User: The target is ribosomal RNA large subunit methyltransferase H from Acinetobacter baumannii: MKIRILTIGQKMPAWVLTGFEDYFKRIQPFVQTQVIKLPMAKRGKNDSEADILKYCQIEGESILNALKPNETLIALEVGGRELSTEKLADTMKQWMLEGNDVALAIGGPDGLSDQVRKAAAWHWSLSKLTMPHPLVRILLIEQLYRAMSINHNHPYHRA

The starting design is a 64-residue minibinder: NTMIDSLSRLADIFRRKLASGELSPTSREWLELEDLIFFIDQIMEMRRTGTSGRPESKQPDDWL

This is the structural model for those sequences.
Amino acid sequence: MKIRILTIGQKMPAWVLTGFEDYFKRIQPFVQTQVIKLPMAKRGKNDSEADILKYCQIEGESILNALKPNETLIALEVGGRELSTEKLADTMKQWMLEGNDVALAIGGPDGLSDQVRKAAAWHWSLSKLTMPHPLVRILLIEQLYRAMSINHNHPYHRA
Amino acid sequence: NTMIDSLSRLADIFRRKLASGELSPTSREWLELEDLIFFIDQIMEMRRTGTSGRPESKQPDDWL
Repeated sequence: MKIRILTIGQKMPAWVLTGFEDYFKRIQPFVQTQVIKLPMAKRGKNDSEADILKYCQIEGESILNALKPNETLIALEVGGRELSTEKLADTMKQWMLEGNDVALAIGGPDGLSDQVRKAAAWHWSLSKLTMPHPLVRILLIEQLYRAMSINHNHPYHRA
Repeated sequence: NTMIDSLSRLADIFRRKLASGELSPTSREWLELEDLIFFIDQIMEMRRTGTSGRPESKQPDDWL
């Protein structure tokens, strides 16, 4: 099974990428993981609510068009379900047992479209707090790695 | 195995990067790491004291 992280493209500082790449490299022996960067819709300076919804719709169409057949889509958003590390580990174990390919969607600055939310099998919240976007991406890969360390009895999860 | 432990590990990575001497203290990268560490420290303090609320960032949430 494979995990694909579908992220609406945003520039990240080089130090953020370095932190992400460390965990990204470390997870590969446990589960094949890919990052797919998708274009961010260009914002204006004085966007209306309608403009913002249109941007989210454009970005959402890119996410849905990037899905592979039989991938399970999971939407990352503040309003989703929080998972303990143990529950995430159990969930990932089920994906591996069933052989399910999984797409994890991270929206742009204004979040995910309703179309993406409705297409997702469920919605996942890393935290109910609004976080800076660089932190969200690093935290996601760290959480996935921590969950896999539980499933493989690796000492990382105990510290 | 809470979110707090994950954030603590990330803050440690950021602190070690600052201590390495690889970044100028006046650089944009230094300031961004300091802000992320400050944001994480606020979350940890709120959890330790049982306080609810929203942490403050010195930089906009869309700093990417």

Where does it sit on the target?

Expert: Every structure and binding effect here comes from computation rather than experiment. The binder's first helix lies against a target helix carrying I138, L139, E142, Q143 and R146. Its second helix covers target W15, L129, M131, P132 and L135, and its tail reaches target H133 and P134. Each round mutates the parent sequence, meaning the best design so far.

User: With D5->V + S6->W, does the binder become less sticky toward the target?

Expert: Yes, it is predicted to be less sticky. In the parent, binder D5 forms a salt bridge with target R146, and binder S6 hydrogen-bonds to target E142, Q143 and R146. The variant has no reliable placement. Losing the charge or crowding those polar partners could each be responsible, and neither mutation is kept.

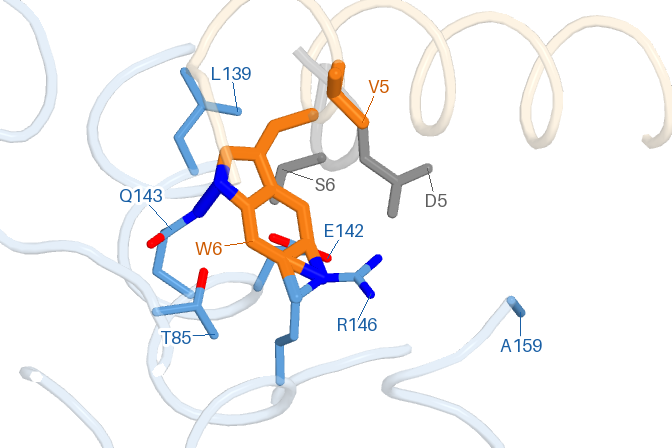
D5->V + S6->W near target E142, Q143 and R146, with old side chains gray, new ones orange and target residues blue. Dashes in these pictures mark polar contacts in a single prediction; the text goes by what most predictions agree on, which may be fewer bonds.

User: What's the binding outcome of M3->F + L33->I?

Expert: No meaningful shift is predicted, so the parent stays. Binder M3 rests against target L126, L139 and Q143, whereas phenylalanine meets S127 and L139. Binder position 33 touches target W15 either way. The pose shifts, with binder D5 reaching target A159 and binder L7 leaving target L135 and L139, so gains and losses may cancel.

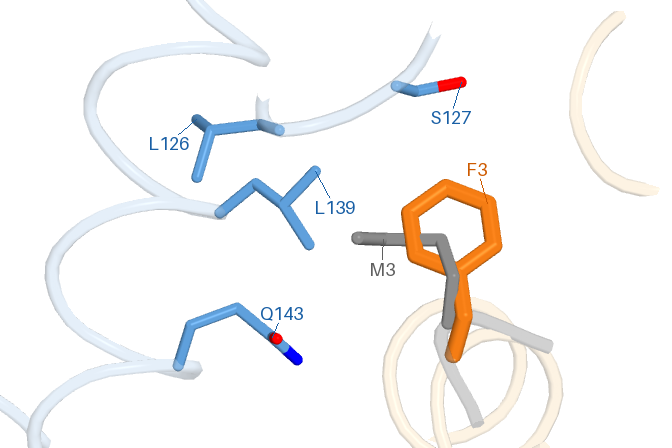
M3->F beside target L126, S127, L139 and Q143.

User: If the binder carried D5->P + E29->H, would its binding get stronger?

Expert: No, it is expected to weaken, and the pair is dropped. Binder E29 only grazes target W15, while binder D5 pairs with target R146. Proline cannot form that salt bridge and may disturb the helix, but with two mutations and no dependable pose, the cause is uncertain.

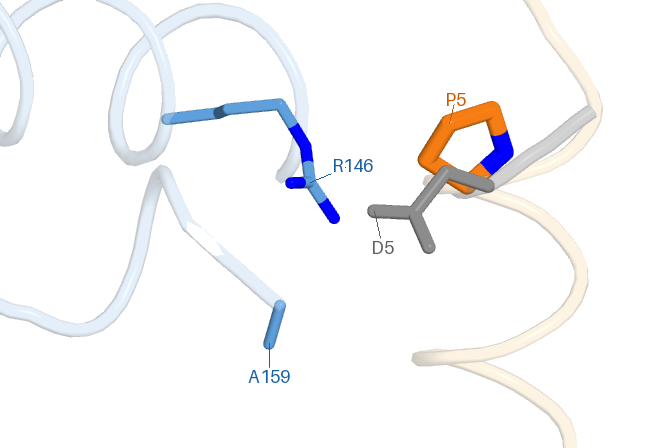
D5->P beside target R146 and A159.

User: For binding, is I43->L an upgrade or a downgrade?

Expert: A predicted upgrade, and it enters the parent sequence. On the second helix, binder I43 touches target L129, while leucine reaches M131 as well. Moving the branch away from the backbone probably suits this hydrophobic loop. Binder M46 also meets target L129, binder R47 forms a salt bridge with target E82, and binder D5 reaches target A159, although binder L7 loses target L135.

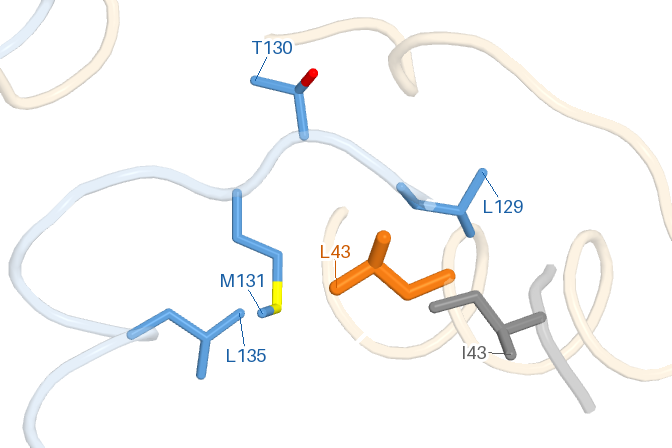
I43->L among target L129, T130, M131 and L135.

User: Does R9->H + L43->K improve affinity?

Expert: No, predicted affinity drops sharply, and the parent stands. Binder R9, despite lying near the like-charged target R146, hydrogen-bonds to the backbone of target Y156 and R158. Histidine may be too short for that, while lysine brings a charge to where binder L43 meets target L129 and M131. No trustworthy pose emerges, and either mutation could be at fault.

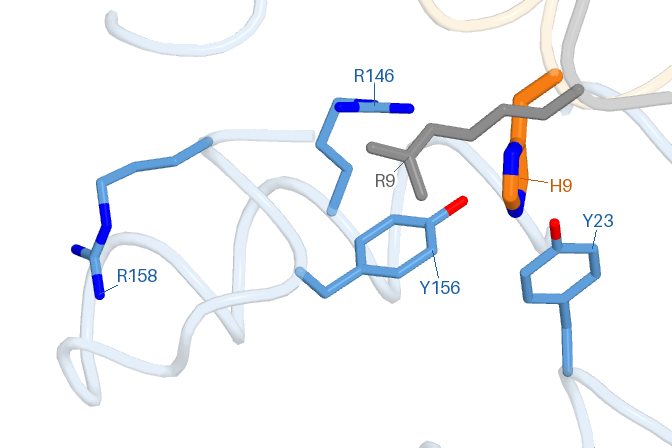
R9->H near target Y23, R146, Y156 and R158.

User: Does D41->H make the binder less sticky?

Expert: Yes, less sticky in the prediction, so it is set aside. Binder D41, on the second helix, has no consistent target partner, and the variant cannot be placed with confidence. The contacts do not explain this loss.

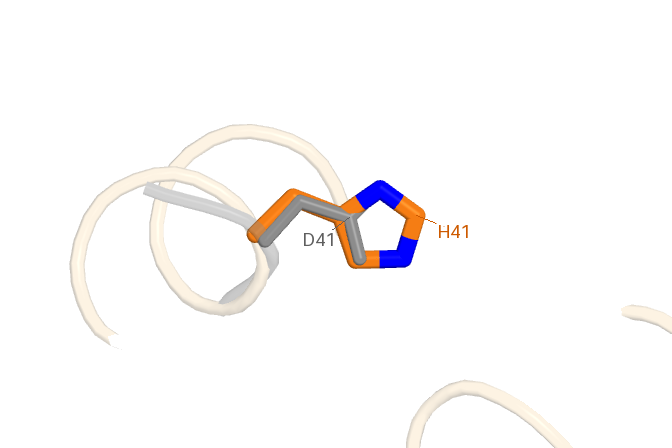
D41->H with the variant laid onto the parent's pose, where no target residue is close enough to draw.

User: What does L10->A do to binding?

Expert: It reduces computed binding, so leucine stays. From the first helix, binder L10 nestles against target I138, L139 and E142. The variant has no convincing pose, plausibly because alanine is too small to fill that largely hydrophobic space.

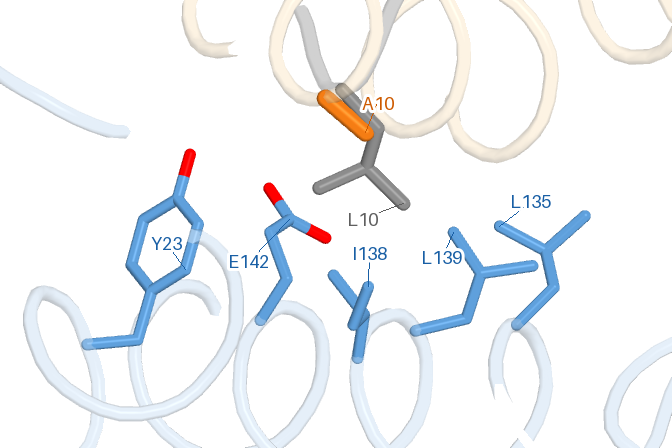
L10->A facing target I138, L139 and E142.

User: Would E29->M + F39->Y make binding stronger?

Expert: No, modelled binding stays about the same, and the parent is unchanged. Binder position 29 trades target W15 for A14. Binder F39 lies against target P132 and L135, while tyrosine keeps only P132. Neither new side chain appears to add useful packing.

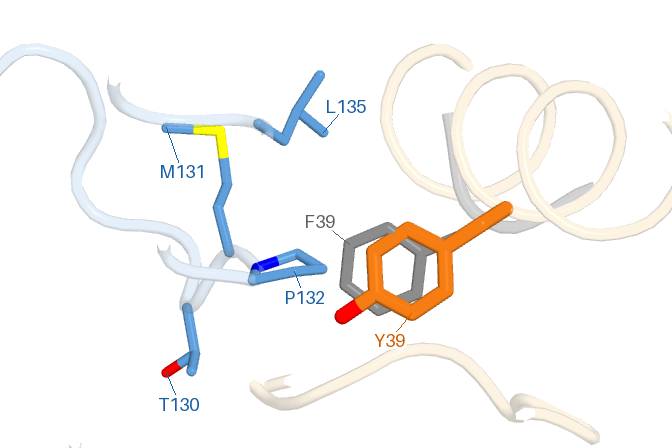
F39->Y near target T130, M131, P132 and L135.

User: Is L10->I + L33->I an upgrade or a downgrade?

Expert: An upgrade in predicted binding, and both are carried forward. Binder position 10 still meets target I138, L139 and E142, and position 33 still meets target W15, while binder F14 gains contact with target I138. Isoleucine's different branching may refine the fit, but neither mutation is tested alone, so the credit belongs to the pair.

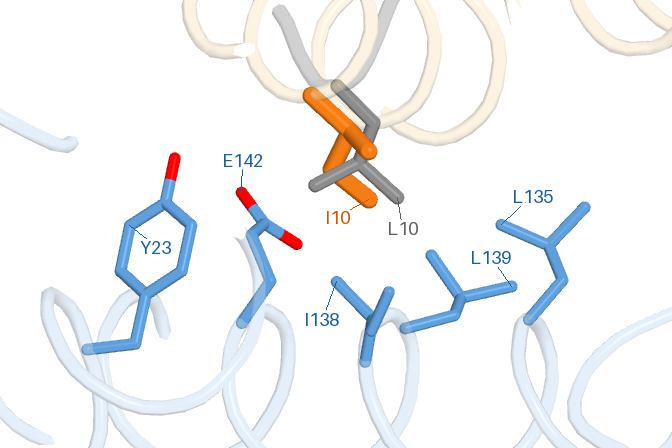
L10->I facing target I138, L139 and E142.

User: Does affinity improve with S6->Q?

Expert: No, computed affinity falls steeply, and serine stays. Binder S6 sits against target E142 and hydrogen-bonds to it, Q143 and R146. Glutamine is also polar, yet yields no reliable pose. Together with the earlier tryptophan variant, this suggests that the spot needs a small side chain.

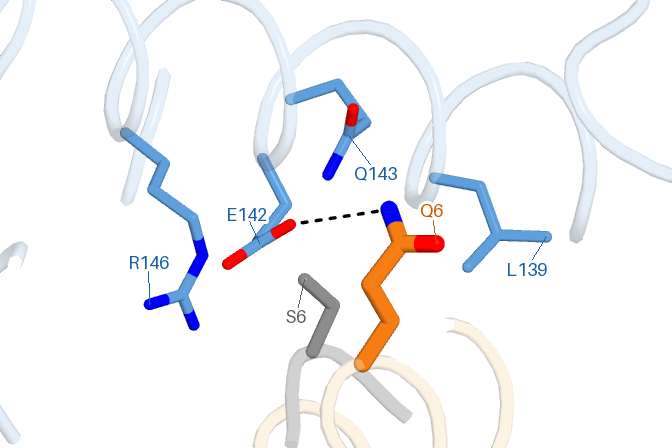
S6->Q among target L139, E142, Q143 and R146.

User: With T2->H + F14->Y, does the binder become less sticky?

Expert: No, it is predicted to be about equally sticky, and neither is adopted. Binder T2 hydrogen-bonds to target T85, whereas histidine leans on T85 and bonds to target E86. Binder F14 contacts target W15, T18, G19 and I138. Tyrosine keeps I138, touches target V16 and bonds to the backbone of V16 and G19, while binder I13 also reaches G19. The new interactions seem only to replace the old.

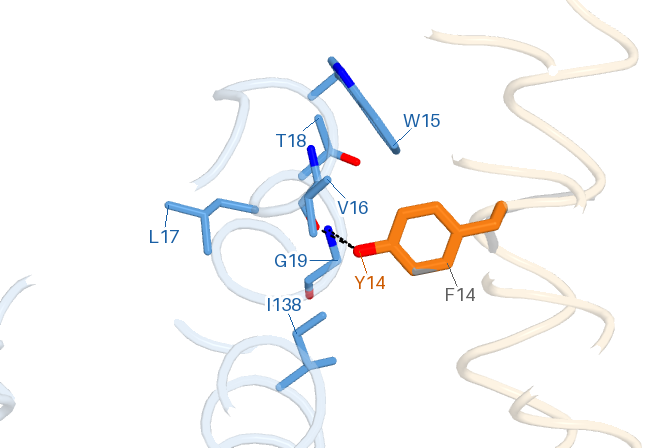
F14->Y near target W15, V16, T18, G19 and I138.

User: What's the binding outcome of M3->F + L36->I?

Expert: A predicted improvement, and both join the parent sequence. Binder position 3 keeps target L139 and adds S127, while position 36 keeps target W15 and adds L135. Binder W63 gains target P134, and binder F14 loses target I138. Broader packing may explain the gain. M3->F was part of a neutral pair on an earlier parent, so its own share is unclear.

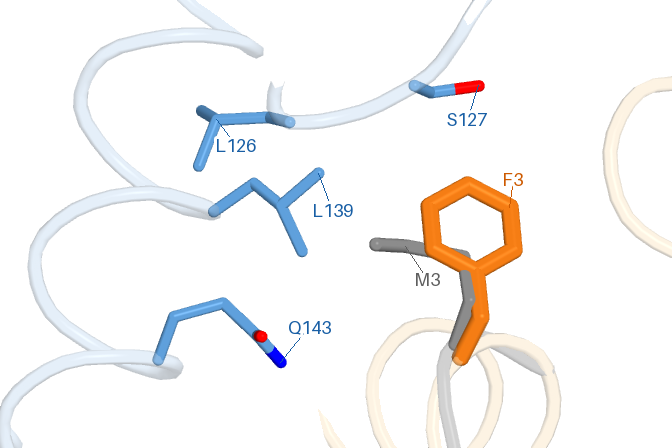
M3->F beside target L126, S127, L139 and Q143.

User: If the binder carried I36->V, would it bind more strongly?

Expert: No, binding is expected to stay about level, so isoleucine remains. The shorter valine holds on to target W15 but no longer reaches target L135, which suggests that this particular L135 contact is dispensable.

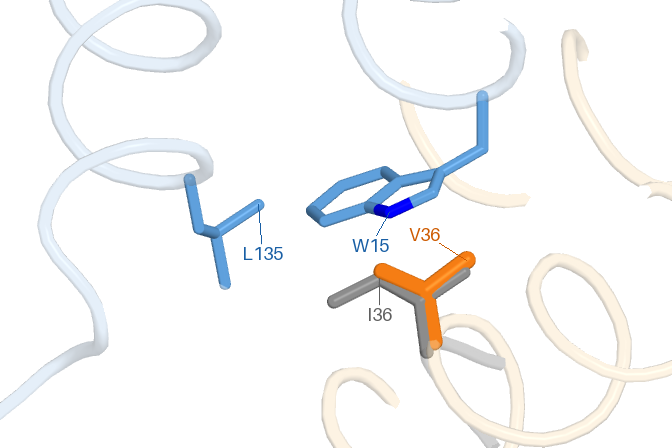
I36->V beside target W15 and L135.

User: Is L64->G an upgrade or a downgrade?

Expert: Neither; it is a sideways move in predicted binding and is not kept. Binder L64, at the tail's end, rests on target P109. Glycine merely brushes target K11, P13 and P134, while binder F39 picks up target M131. The terminal side chain seems to matter little.

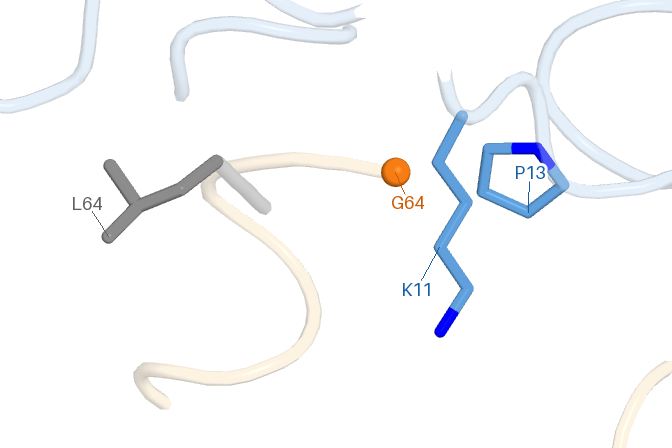
L64->G near target K11 and P13, with the old binder laid onto the new pose.

User: Does K17->R improve affinity?

Expert: No, modelled affinity is steady, and the parent keeps lysine. Both side chains lie against target T18 from the binder's first helix. Both are long and positive, and arginine finds no additional partner.

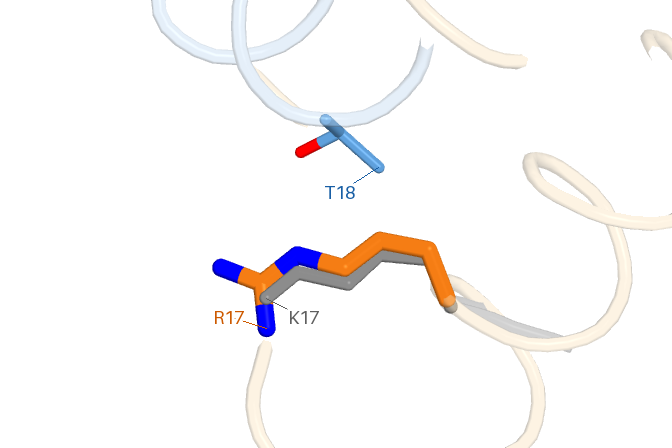
K17->R beside target T18.

User: Is the I13->M variant less sticky?

Expert: Yes, it is computed to be less sticky, so isoleucine stays. Binder I13 contacts target T18 and Y23, while methionine meets G19, D22 and Y23. Binder F14 trades target T18 for I138, and binder R47 pairs with target E82, but packing is lost between binder S6 and target E142 and between binder R54 and target T130. The longer, flexible side chain may unsettle the first helix's seating.

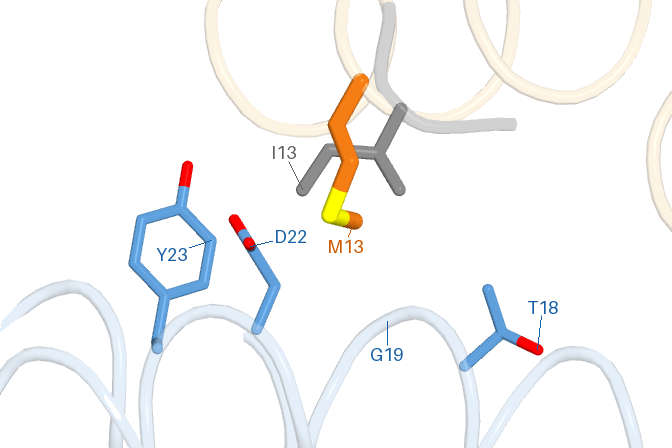
I13->M among target T18, G19, D22 and Y23.

User: What happens to binding with I36->W?

Expert: A large reduction is predicted, and the mutation is rejected. Tryptophan retains isoleucine's contacts with target W15 and L135 and adds P132 and P134, but binder I13 and F14 both lose target T18. Since valine is tolerated here, bulk is the likely problem: the ring may push the neighboring helix out of position.

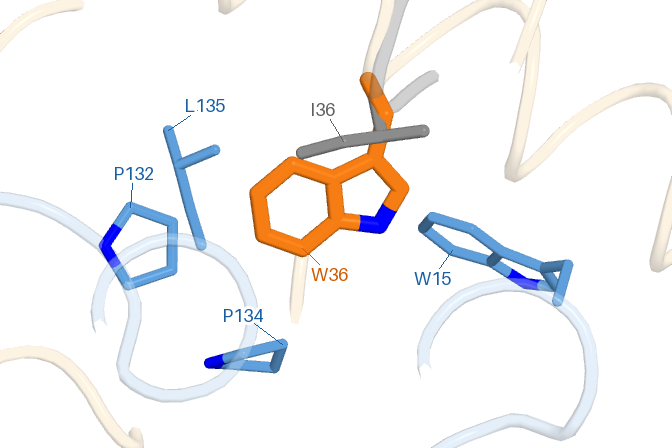
I36->W among target W15, P132, P134 and L135.

User: Would R54->K strengthen binding?

Expert: No, predicted binding stays about the same, as does the parent. This binder loop position rests on target T130 with either side chain, so the contact apparently does not require arginine.

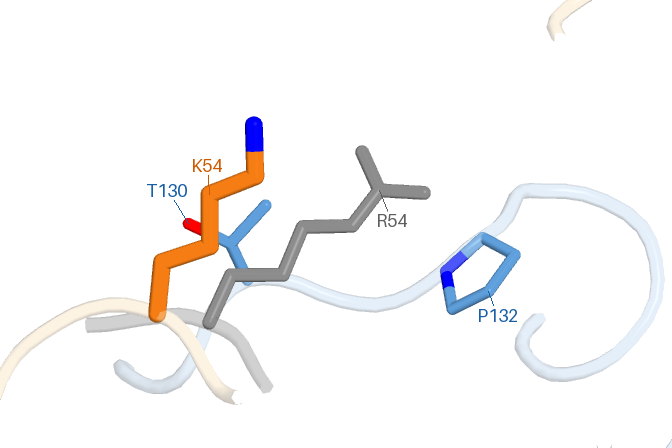
R54->K near target T130 and P132.

User: Is F39->V + R47->A an upgrade or a downgrade?

Expert: An upgrade in computed binding, and both are kept. Binder F39 touches target P132 and L135, while valine retains only P132. Binder R47 just skims target E82 and L129, and alanine just skims L129. The added contacts are elsewhere, as binder F3 now reaches target L129 and M131. Trimming the second helix may let that ring settle against the loop, though the two mutations' effects cannot be separated.

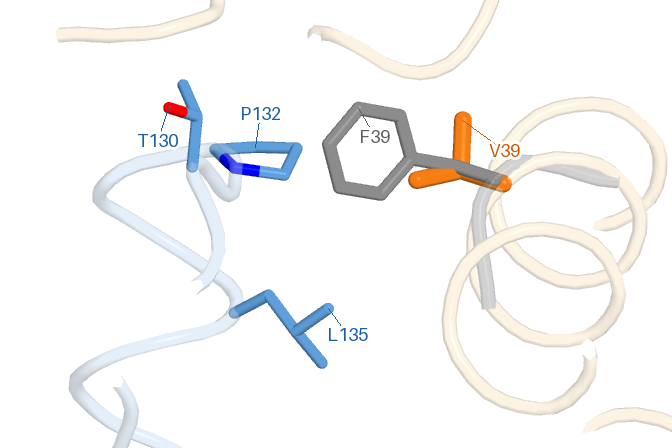
F39->V near target T130, P132 and L135.

User: Which design ranks best overall?

Expert: That last variant, which differs from the start by M3->F + L10->I + L33->I + L36->I + F39->V + I43->L + R47->A. Its predicted binding is far better than the start's, and its interface is modelled with confidence.

Its sequence is: NTFIDSLSRIADIFRRKLASGELSPTSREWLEIEDIIFVIDQLMEMARTGTSGRPESKQPDDWL

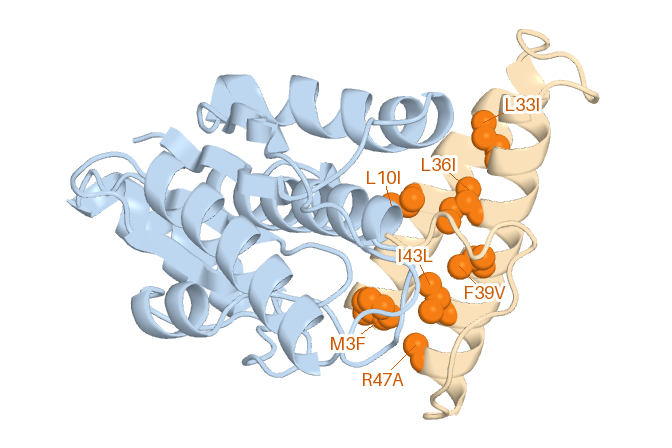
The whole final complex, with the target pale blue, the binder pale orange and side chains that differ from the start as orange spheres.

User: What does this target want from a binder?

Expert: The predictions favor a polar anchor beside closely fitted hydrophobic packing. At the anchor, a small serine at binder position 6 bonds to target E142, Q143 and R146. Binder D5 pairs with target R146 and binder R9 reaches the backbone of target Y156 and R158, although both are only mutated alongside other positions.

Along the rest of the first helix, the favored design has phenylalanine at 3 against target S127, L129, M131 and L139, isoleucine at 10 against target I138 and L139, and isoleucine at 13 against target T18 and Y23. On the second, it has modest aliphatic side chains: isoleucine at 33 and isoleucine or valine at 36 on target W15, leucine at 43 on target L129 and M131, and valine at 39 on target P132, accompanied by alanine at 47.

Binder positions 17, 54 and 64 tolerate the substitutions tried. The predictions argue against enlarging position 6, shrinking 10 to alanine, or placing methionine at 13, tryptophan at 36 or histidine at 41. Less certainly, they also disfavor removing the charges at 5 and 9 or adding one at 43.